# Fitting a nanobody to a DUF7344 protein

An alanine lies exposed on one of the target's helices, a small nonpolar spot close to lysine, arginine and acidic side chains. The target is a DUF7344 domain-containing protein from unclassified Halobacteriales, and the binder is a 124-residue nanobody. All structures here, and all effects called better, worse or neutral, are computed rather than measured.

Target sequence: MSSSGESADHSTVPEEVVADLLDSRRRCHLLAQLAASDGEALVEDLVAAVGAAEQNCGPSELDESTLGEVREEVFERHVPKLTATGVVEYDSMLDRLQLETPEVASRAAEELTDSGGNEVSQKQ

Starting nanobody: QVQLQESGGGLVQTGGSLRLSCKASGRFSEFFLMAWSRQAPGKQREFVASIALIGGRTYYSGSVKGRFTVSRDNAKETVYLQMNDLKPEDSAVYYCAAFFVLDQNFDDPDSLYWGRGTQVTVSS

Co-folded model of the target and the binder:
């Protein structure tokens, strides 16, 4: 019996969907930065944090064209996927994202850590 | 090779109802999720509701939860948005979107398709 009717579990995003969401390094940065901000952040701050993380620099070192590119991709591709899957919620009054599934963001942070350390071992 | 066509928009008074339709053509059996988003003048496009095409799980933004209902008719390759208790702040162009997971591992624009939109105007 029992199949435990957990079909409505809001924290259970299907694994294929999670794999797709985590297949973009930029989307992983977005999720990780959102989690680091206690699950809520302004989109503009996230765009700057993502760009800085990708360039290994401070946000004040980013030029306008890099910020514009990150912002465009975030709004055209990442926010739509993340909101439609229930992983984040977007508040258009405040231009703010809110993390709804912390476990997905934890996995995103793990993806960044795993791939970020591979450069030296590849050469060997 | 995917086309999405929204219909059902129009002018309605506060407290009224509308039903939007989104007919998909091409590759419908390959979508995992279809969604509605909206964009008011001067604002970013924001998520409204989505439905998984297998299993039927739905997601709603907080601003529409309890008032809007997304549903599907897979045989007609159509997703609907029933909008009740409409308010002036619901005025926007409503866009249908379709998401593929089958082409995973690509952060590819072709994995997310948008329709042309249909205007909804809620008068006071």
């Amino acid at each position: 019996m029992s199949s435990s009717g957990e079909s409505a579990d809001h924290s259970t995003v299907p694994e294929e969907v999670v794999a797709d969401l985590l297949d973009s390094r930029r989307r992983c940065h977005l999720l990780a930065q959102l989690a680091a901000s206690d699950g809520e952040a302004l989109v503009e701050d996230l765009v700057a944090a993502v760009g800085a993380a990708e360039q290994n620099c401070g946000p004040s070192e980013l030029d306008e064209s890099t910020l514009g590119e990150v912002r465009e991709e975030v709004f055209e591709r990442h926010v739509p996927k993340l909101t439609a899957t229930g992983v984040v919620e977007y508040d258009s009054m405040l231009d703010r994202l809110q993390l709804e599934t912390p476990e997905v963001a934890s996995r995103a942070a793990e993806e960044l850590t795993d791939s970020g350390g591979n450069e030296v071992s590849q050469k060997q | 090779q995917v086309q999405l066509q929204e219909s059902g928009g129009g002018l309605v008074q506060t407290g009224g109802s509308l039903r939007l339709s989104c007919k998909a053509s091409g590759r419908f059996s390959e979508f995992f999720l279809m969604a509605w988003s909206r964009q008011a003048p001067g604002k970013q496009r924001e998520f409204v509701a989505s439905i998984a095409l297998i299993g039927g799980r739905t997601y709603y933004s907080g601003s529409v939860k309890g008032r809007f209902t997304v549903s599907r008719d897979n045989a007609k390759e159509t997703v609907y948005l029933q909008m009740n208790d409409l308010k002036p702040e619901d005025s926007a162009v409503y866009y249908c979107a379709a998401f593929f997971v089958l082409d995973q591992n690509f952060d590819d624009p072709d994995s997310l398709y948008w329709g042309r939109g249909t205007q909804v105007t809620v008068s006071s």

Numbering runs sequentially along each chain, not by an antibody scheme. Target residues are marked as such, and all others belong to the nanobody. Each step is compared with the parent sequence, the best design up to that point.

## Step 1

Would ordering Arg57Ala + Asn105Asp + Leu112Ile give a better binder? Arg57 in CDR2 hydrogen-bonds to the backbone of target Asp9 and Thr12. In CDR3, Asn105 has no steady contact, and Leu112 grazes target Glu76, Arg77 and Pro80.

No, the prediction is a far worse binder, and the parent sequence stays. The variant cannot be placed on the target with confidence, so there are no new contacts to show which change is responsible.

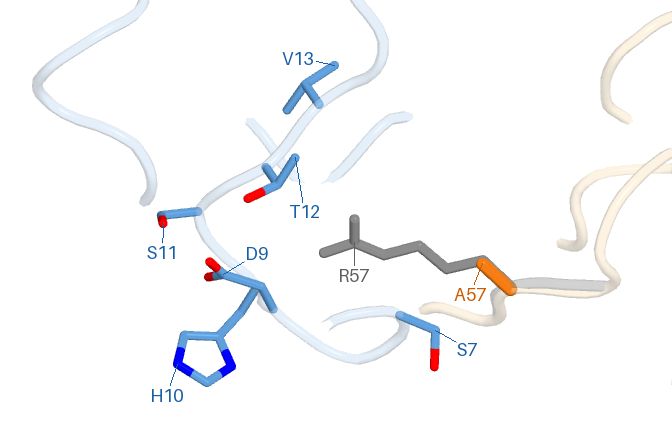
Arg57Ala overlaid on the parent's pose near target Asp9 and Thr12, with the old side chain gray, the new one orange and target residues blue. These views use one predicted model apiece and draw its polar contacts as dashes; the text goes by what most predictions agree on, which may be fewer bonds.

## Step 2

How does Phe32Leu + Phe106Tyr + Asp108Glu affect recognition of the target? Phe32 in CDR1 rests against target Val17. In CDR3, Phe106 has no lasting contact and Asp108 brushes target Arg77.

Predicted recognition looks essentially the same, and the changes are set aside. Leu32 still meets target Val17, while Tyr106 and Glu108 find no steady partner. That nonpolar contact apparently does not need an aromatic ring.

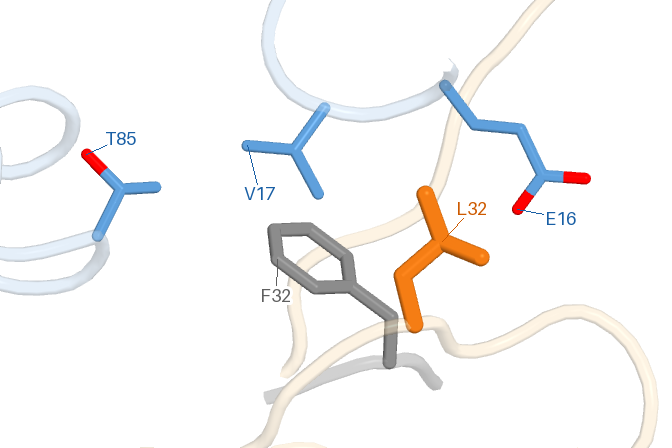
Phe32Leu beside target Glu16, Val17 and Thr85.

## Step 3

Gain, loss or no change from Ala52Ile + Leu102Asp? Neither Ala52 in CDR2 nor Leu102 in CDR3 touches the target consistently.

A predicted gain, and this variant becomes the parent sequence. Ile52 reaches target Pro14. Asp102 forms salt bridges with target Arg27 and Lys81, plus a backbone hydrogen bond to target Asp20. Phe32 also meets target Lys81, and the Asp108 backbone bonds to target Arg77.

The new salt bridges plausibly outweigh repulsion between Asp102 and target Asp20, although the larger nonpolar side chain at 52 may share the credit.

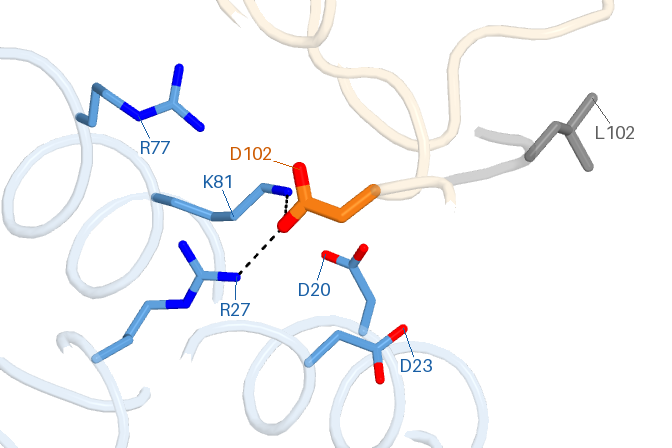
Leu102Asp among target Asp20, Arg27 and Lys81, with the earlier binder overlaid on the variant's pose.

## Step 4

Would Ile52Leu + Arg57Gln + Ser111Gly make a better binder? Ile52 lies against target Pro14. Arg57 contacts target Ala8 and Pro14 and bonds to the backbone of target Thr12. Ser111 in CDR3 skims target Arg77.

No, an equivalent binder is predicted, so the parent sequence stands. Leu52 keeps target Pro14, Gln57 only grazes target Thr12, and Gly111 has no steady contact. Asp108 loses its backbone bond, while Asp110 gains salt bridges to target Arg27 and Arg77. Either these shifts cancel or Arg57's contacts contribute little.

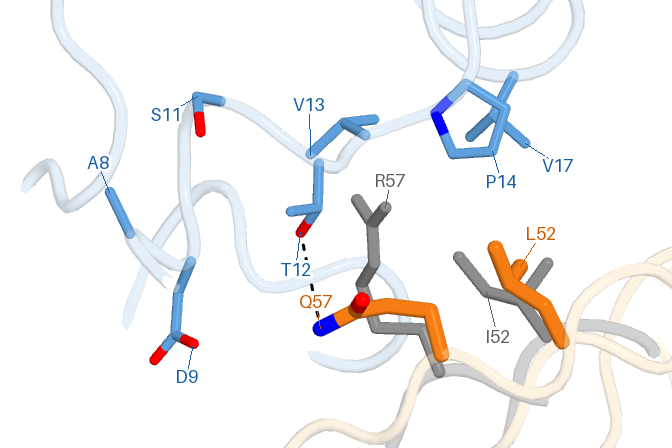
Arg57Gln and Ile52Leu near target Thr12, Pro14 and Val17.

## Step 5

What does Tyr59Thr + Phe100His + Phe106Leu do to recognition? Tyr59 in CDR2 covers target Thr85 and Gly86. In CDR3, the backbones of Phe100 and Phe106 hydrogen-bond to target Lys81 and Arg77, respectively.

Recognition is predicted to suffer, and the changes are dropped. Thr59 contacts target His10 instead, both backbone bonds disappear, and Phe32 leaves target Lys81. New contacts, including a salt bridge from Arg45 to target Glu76, do not compensate. Threonine may be too short to cover tyrosine's patch, or CDR3 may sit less well.

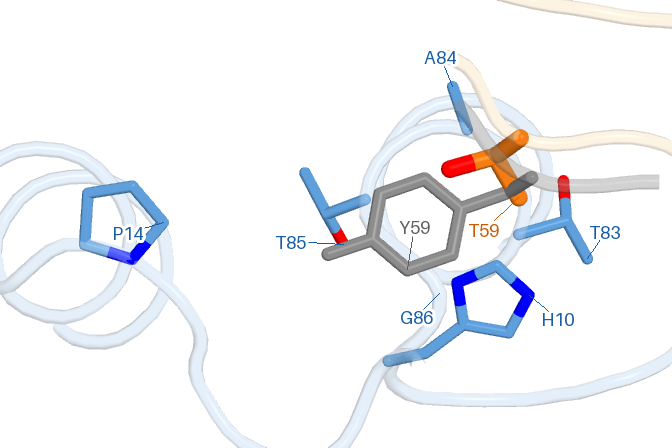
Tyr59Thr with target His10, Thr85 and Gly86.

## Step 6

Is Phe99Pro + Phe106Arg + Asp107Phe a gain, a loss or no change? All lie in CDR3. Phe99 sits against target Pro80, Lys81 and Ala84, the Phe106 backbone bonds to target Arg77, and Asp107 is near the like-charged target Glu73.

A large predicted loss, which leaves the parent sequence in place. No reliable pose emerges. Proline at 99 removes a central aromatic ring and constrains the backbone, making it a reasonable suspect, but the other changes cannot be excluded.

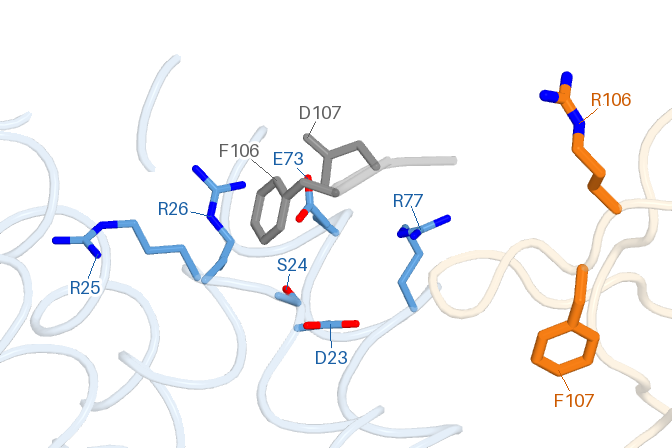
Phe106Arg and Asp107Phe overlaid on the parent's pose near target Arg26, Glu73 and Arg77.

## Step 7

Would ordering Val101Pro + Gln104Ala + Leu112Ile give a better binder? Within CDR3, Val101 lightly touches target Asp20, Gln104 has no steady partner, and Leu112 grazes target Glu76.

Yes, a better binder is predicted, and all three changes are carried forward. Ile112 settles against target Arg77 and Pro80. Pro101 only brushes target Asp20 and Lys81, and Ala104 stays clear. Asp102 adds a salt bridge to target Arg77 as Asp108 loses its bond there.

Isoleucine may fit this helix more snugly, and proline may steady the loop. Leu112Ile also appears in step 1, so it is evidently not harmful in every setting.

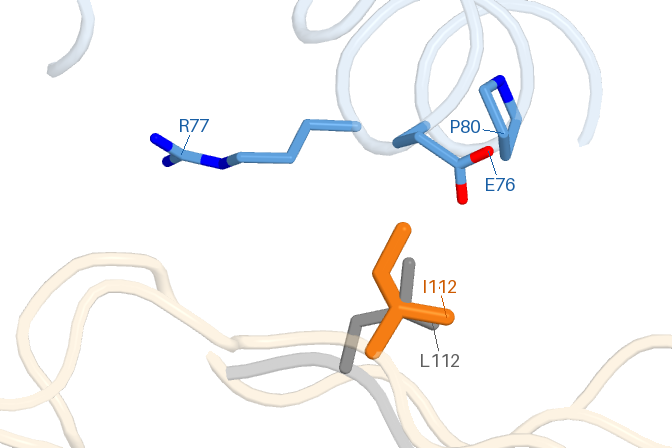
Leu112Ile beside target Glu76, Arg77 and Pro80.

## Step 8

How well is the target recognised after Ala35Tyr + Ile54Leu? Ala35 in CDR1 makes slight contact with target Ala84, as Ile54 in CDR2 does with target Glu16.

Predicted recognition suffers badly, and neither change is kept. Tyr35 presses on target Pro80 and Ala84, while Leu54 still grazes target Glu16. Phe100 loses its backbone bond to target Lys81, and Asp102 its salt bridge to target Arg77. A bulky ring in this close-fitting spot probably pushes CDR3 out of position.

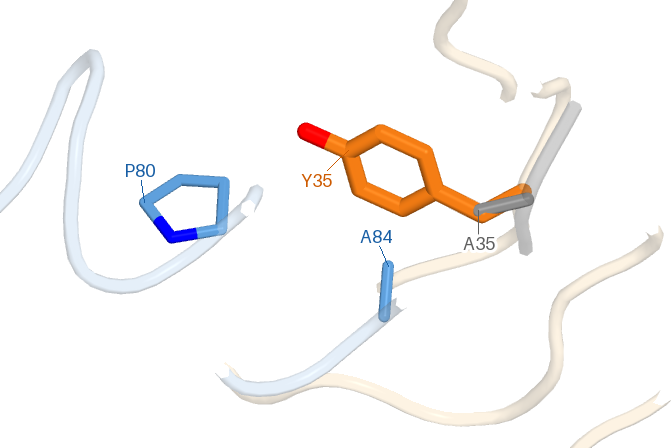
Ala35Tyr facing target Pro80 and Ala84.

## Step 9

Gain, loss or no change from Glu30Gly + Arg57Val + Ser111Asp? Glu30 in CDR1 has no steady contact, Arg57 hydrogen-bonds to target Thr12, and Ser111 brushes target Arg77.

No change is predicted, so the parent sequence stays. Gly30 finds no partner, and Val57 only skims target Thr12. Asp111 forms salt bridges with target Arg77 and Lys81, Arg45 pairs with target Glu76, Ile52 meets target Pro14, and Phe32 leaves target Asp20. Another acid may add little where Asp102 already engages the same positive charges.

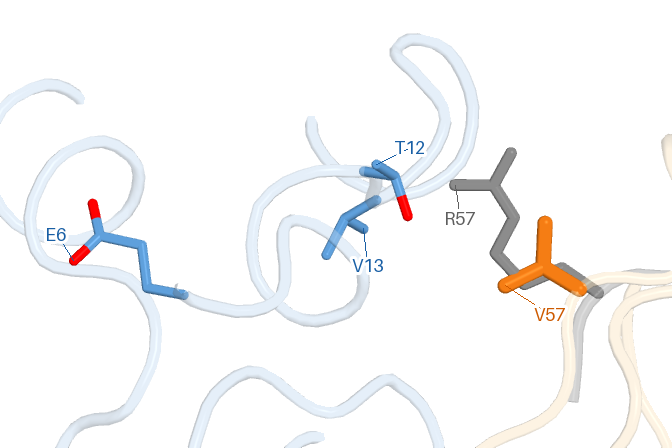
Arg57Val near target Glu6, Thr12 and Val13.

## Step 10

Would Leu33Arg + Ala35Val + Pro109Gly yield a better binder? In CDR1, Leu33 rests on target Ala84 and Ala35 just reaches it. Pro109 in CDR3 has no steady contact in this parent sequence.

No, a far worse binder is expected, and the changes are discarded. The model finds no dependable pose. Arginine would bring a charge to a nonpolar spot near target Lys81, and valine could crowd it. Glycine might also loosen CDR3, and these effects cannot be separated.

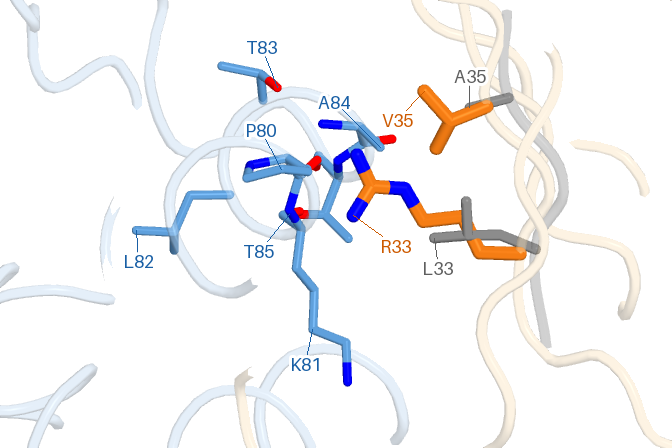
Leu33Arg and Ala35Val overlaid on the parent's pose near target Lys81, Ala84 and Thr85.

## Step 11

What is the effect of Phe32Leu + Gly55Asp + Arg57Val on recognition? Phe32 lies against target Val17 and Asp20, Gly55 in CDR2 has no lasting contact, and Arg57 hydrogen-bonds to target Thr12.

Predicted recognition improves, making this the new parent sequence. Leu32 keeps the contact with target Asp20, Val57 sits against target Pro14, and Asp55 grazes that proline. A compact nonpolar side chain may suit the proline ring. However, Phe32Leu and Arg57Val each appear in an earlier neutral step, and the contacts do not reveal whether Asp55 or the combination makes the difference.

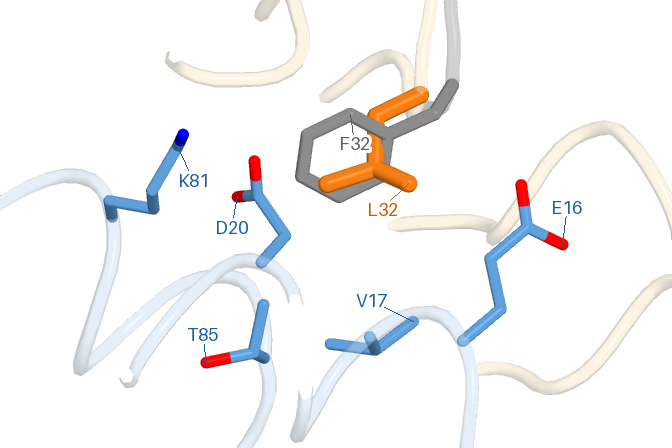
Phe32Leu beside target Val17, Asp20 and Lys81.

## Step 12

Does Leu33Trp + Ile54Arg + Asp55Trp bring a gain, a loss or no change? Leu33 rests on target Ala84, while Ile54 and Asp55 lightly touch target Glu16 and Pro14, respectively.

A large loss is predicted, and the parent sequence is retained. Trp33 spreads over target Lys81, Ala84 and Thr85. Arg54 forms a salt bridge with target Glu16, and Trp55 hydrogen-bonds to it. In the framework, Gly62 loses its backbone bond to target Glu89. These mostly attractive contacts do not explain the result, though the added bulk may disturb how the nanobody sits.

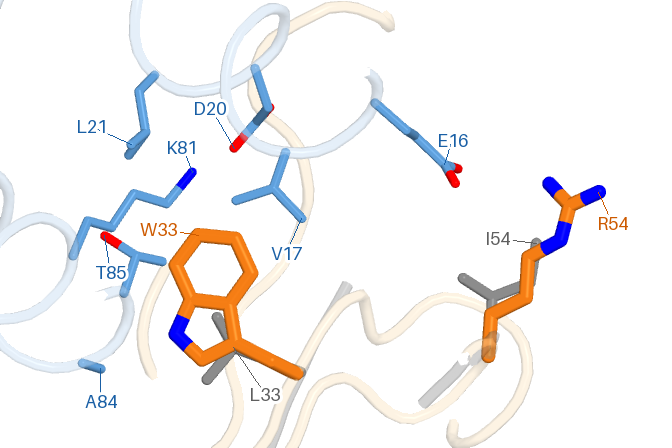
Leu33Trp and Ile54Arg near target Glu16, Lys81, Ala84 and Thr85.

## Step 13

Would ordering Phe31Ile + Asp102Glu + Asp110Pro give a better binder? Phe31 in CDR1 has no steady partner, and Asp110 in CDR3 grazes target Arg77. Asp102 bridges target Arg27, Arg77 and Lys81, with a backbone bond to target Asp20.

No, the prediction is an equivalent binder, and the changes are not adopted. Glu102 keeps target Asp20, Arg27 and Lys81, loses the bridge to target Arg77, and reaches target Asp23 and Lys123. Ile31 and Pro110 make no steady contact. Negative charge at 102 seems to matter more than exact length.

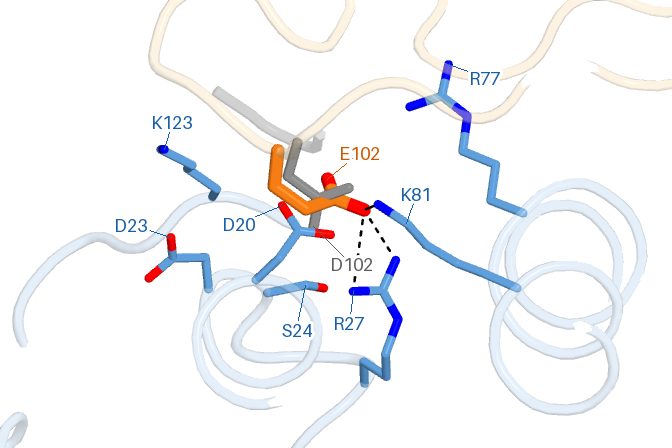
Asp102Glu among target Asp20, Arg27, Arg77, Lys81 and Lys123.

## Step 14

How does recognition respond to Asp55Ile + Tyr59Leu + Pro101Asp? Asp55 brushes target Pro14, Tyr59 covers target Thr85 and Gly86, and Pro101 skims target Asp20 and Lys81.

Recognition is predicted to suffer, so the parent sequence stands. Ile55 lies against target Pro14, Leu59 keeps only target Thr85, and Gly62 loses its bond to target Glu89. Asp101 lands close to target Asp20 and Asp23. Repulsion among these acids, perhaps with the loss of proline's stiffness, is a likely cause.

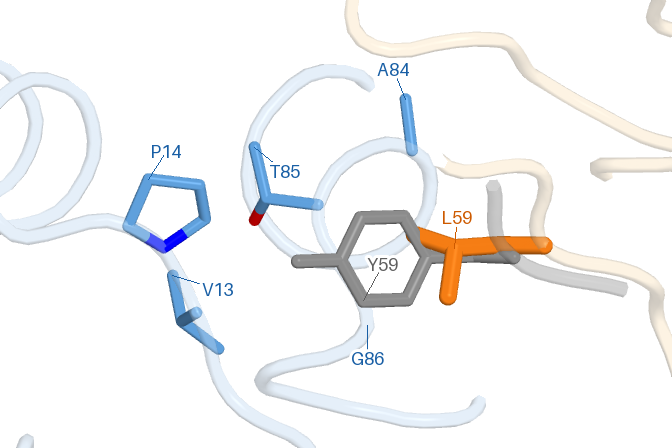
Tyr59Leu near target Ala84, Thr85 and Gly86.

## Step 15

Gain, loss or no change from Ser50Thr + Tyr59Leu + Asp110Asn? Ser50 in CDR2 touches target Ala84 and hydrogen-bonds to its backbone. Tyr59 covers target Thr85 and Gly86, and Asp110 grazes target Arg77.

No change is predicted, and the parent sequence is kept. Thr50 preserves the hydrogen bond, presumably through its own hydroxyl. Leu59 holds target Thr85, and Asn110 has no steady contact. Ile52 and Asp55 settle on target Pro14, while Leu33 and Gly62 lose their contacts. Tolerance of Tyr59Leu here points toward the other changes in step 14.

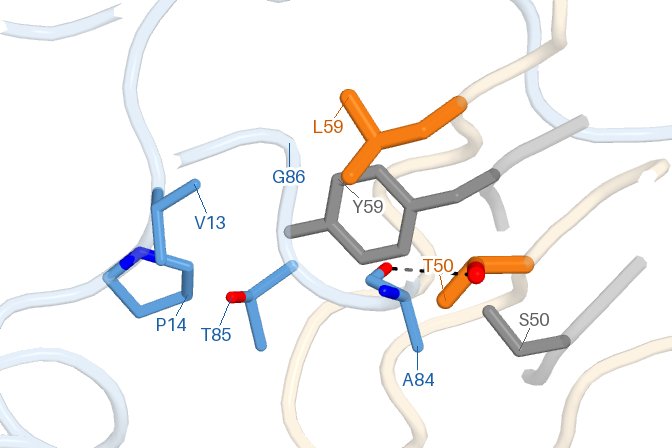
Tyr59Leu and Ser50Thr beside target Ala84, Thr85 and Gly86.

## The best design

The best design comes from step 11 and carries Phe32Leu + Ala52Ile + Gly55Asp + Arg57Val + Val101Pro + Leu102Asp + Gln104Ala + Leu112Ile. It is predicted to be far better than the start, with a confidently modelled interface.

Final sequence: QVQLQESGGGLVQTGGSLRLSCKASGRFSEFLLMAWSRQAPGKQREFVASIILIDGVTYYSGSVKGRFTVSRDNAKETVYLQMNDLKPEDSAVYYCAAFFPDDANFDDPDSIYWGRGTQVTVSS

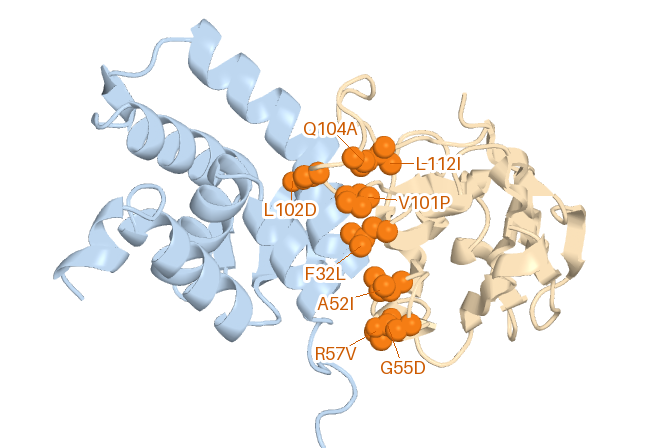
The final complex, with the target pale blue, the nanobody pale orange and side chains that differ from the start as orange spheres.

## What this target wants

The predictions favor a close, largely nonpolar fit around target Pro80 and Ala84. Leu33, Phe47, Phe99 and Ile112 supply it, with a small alanine at 35 and a hydroxyl at 50 for the backbone of target Ala84. Tyrosine or leucine at 59 covers target Thr85, and framework Gln44 and Gly62 hydrogen-bond to target Tyr90 and Glu89.

They also favor an acid at 102, facing target Arg27 and Lys81, with Pro101 and the Phe100 backbone bond to target Lys81 alongside. Medium-sized aliphatic side chains at 32, 52 and 57 suit target Asp20, Val17 and Pro14, respectively.

Because changes come in groups, the warnings are inferences. The predictions argue against extra bulk at 33 or 35, a positive charge at 33, proline at 99, and an acid at 101 beside target Asp20 and Asp23. Added contacts help little if they disturb the central fit.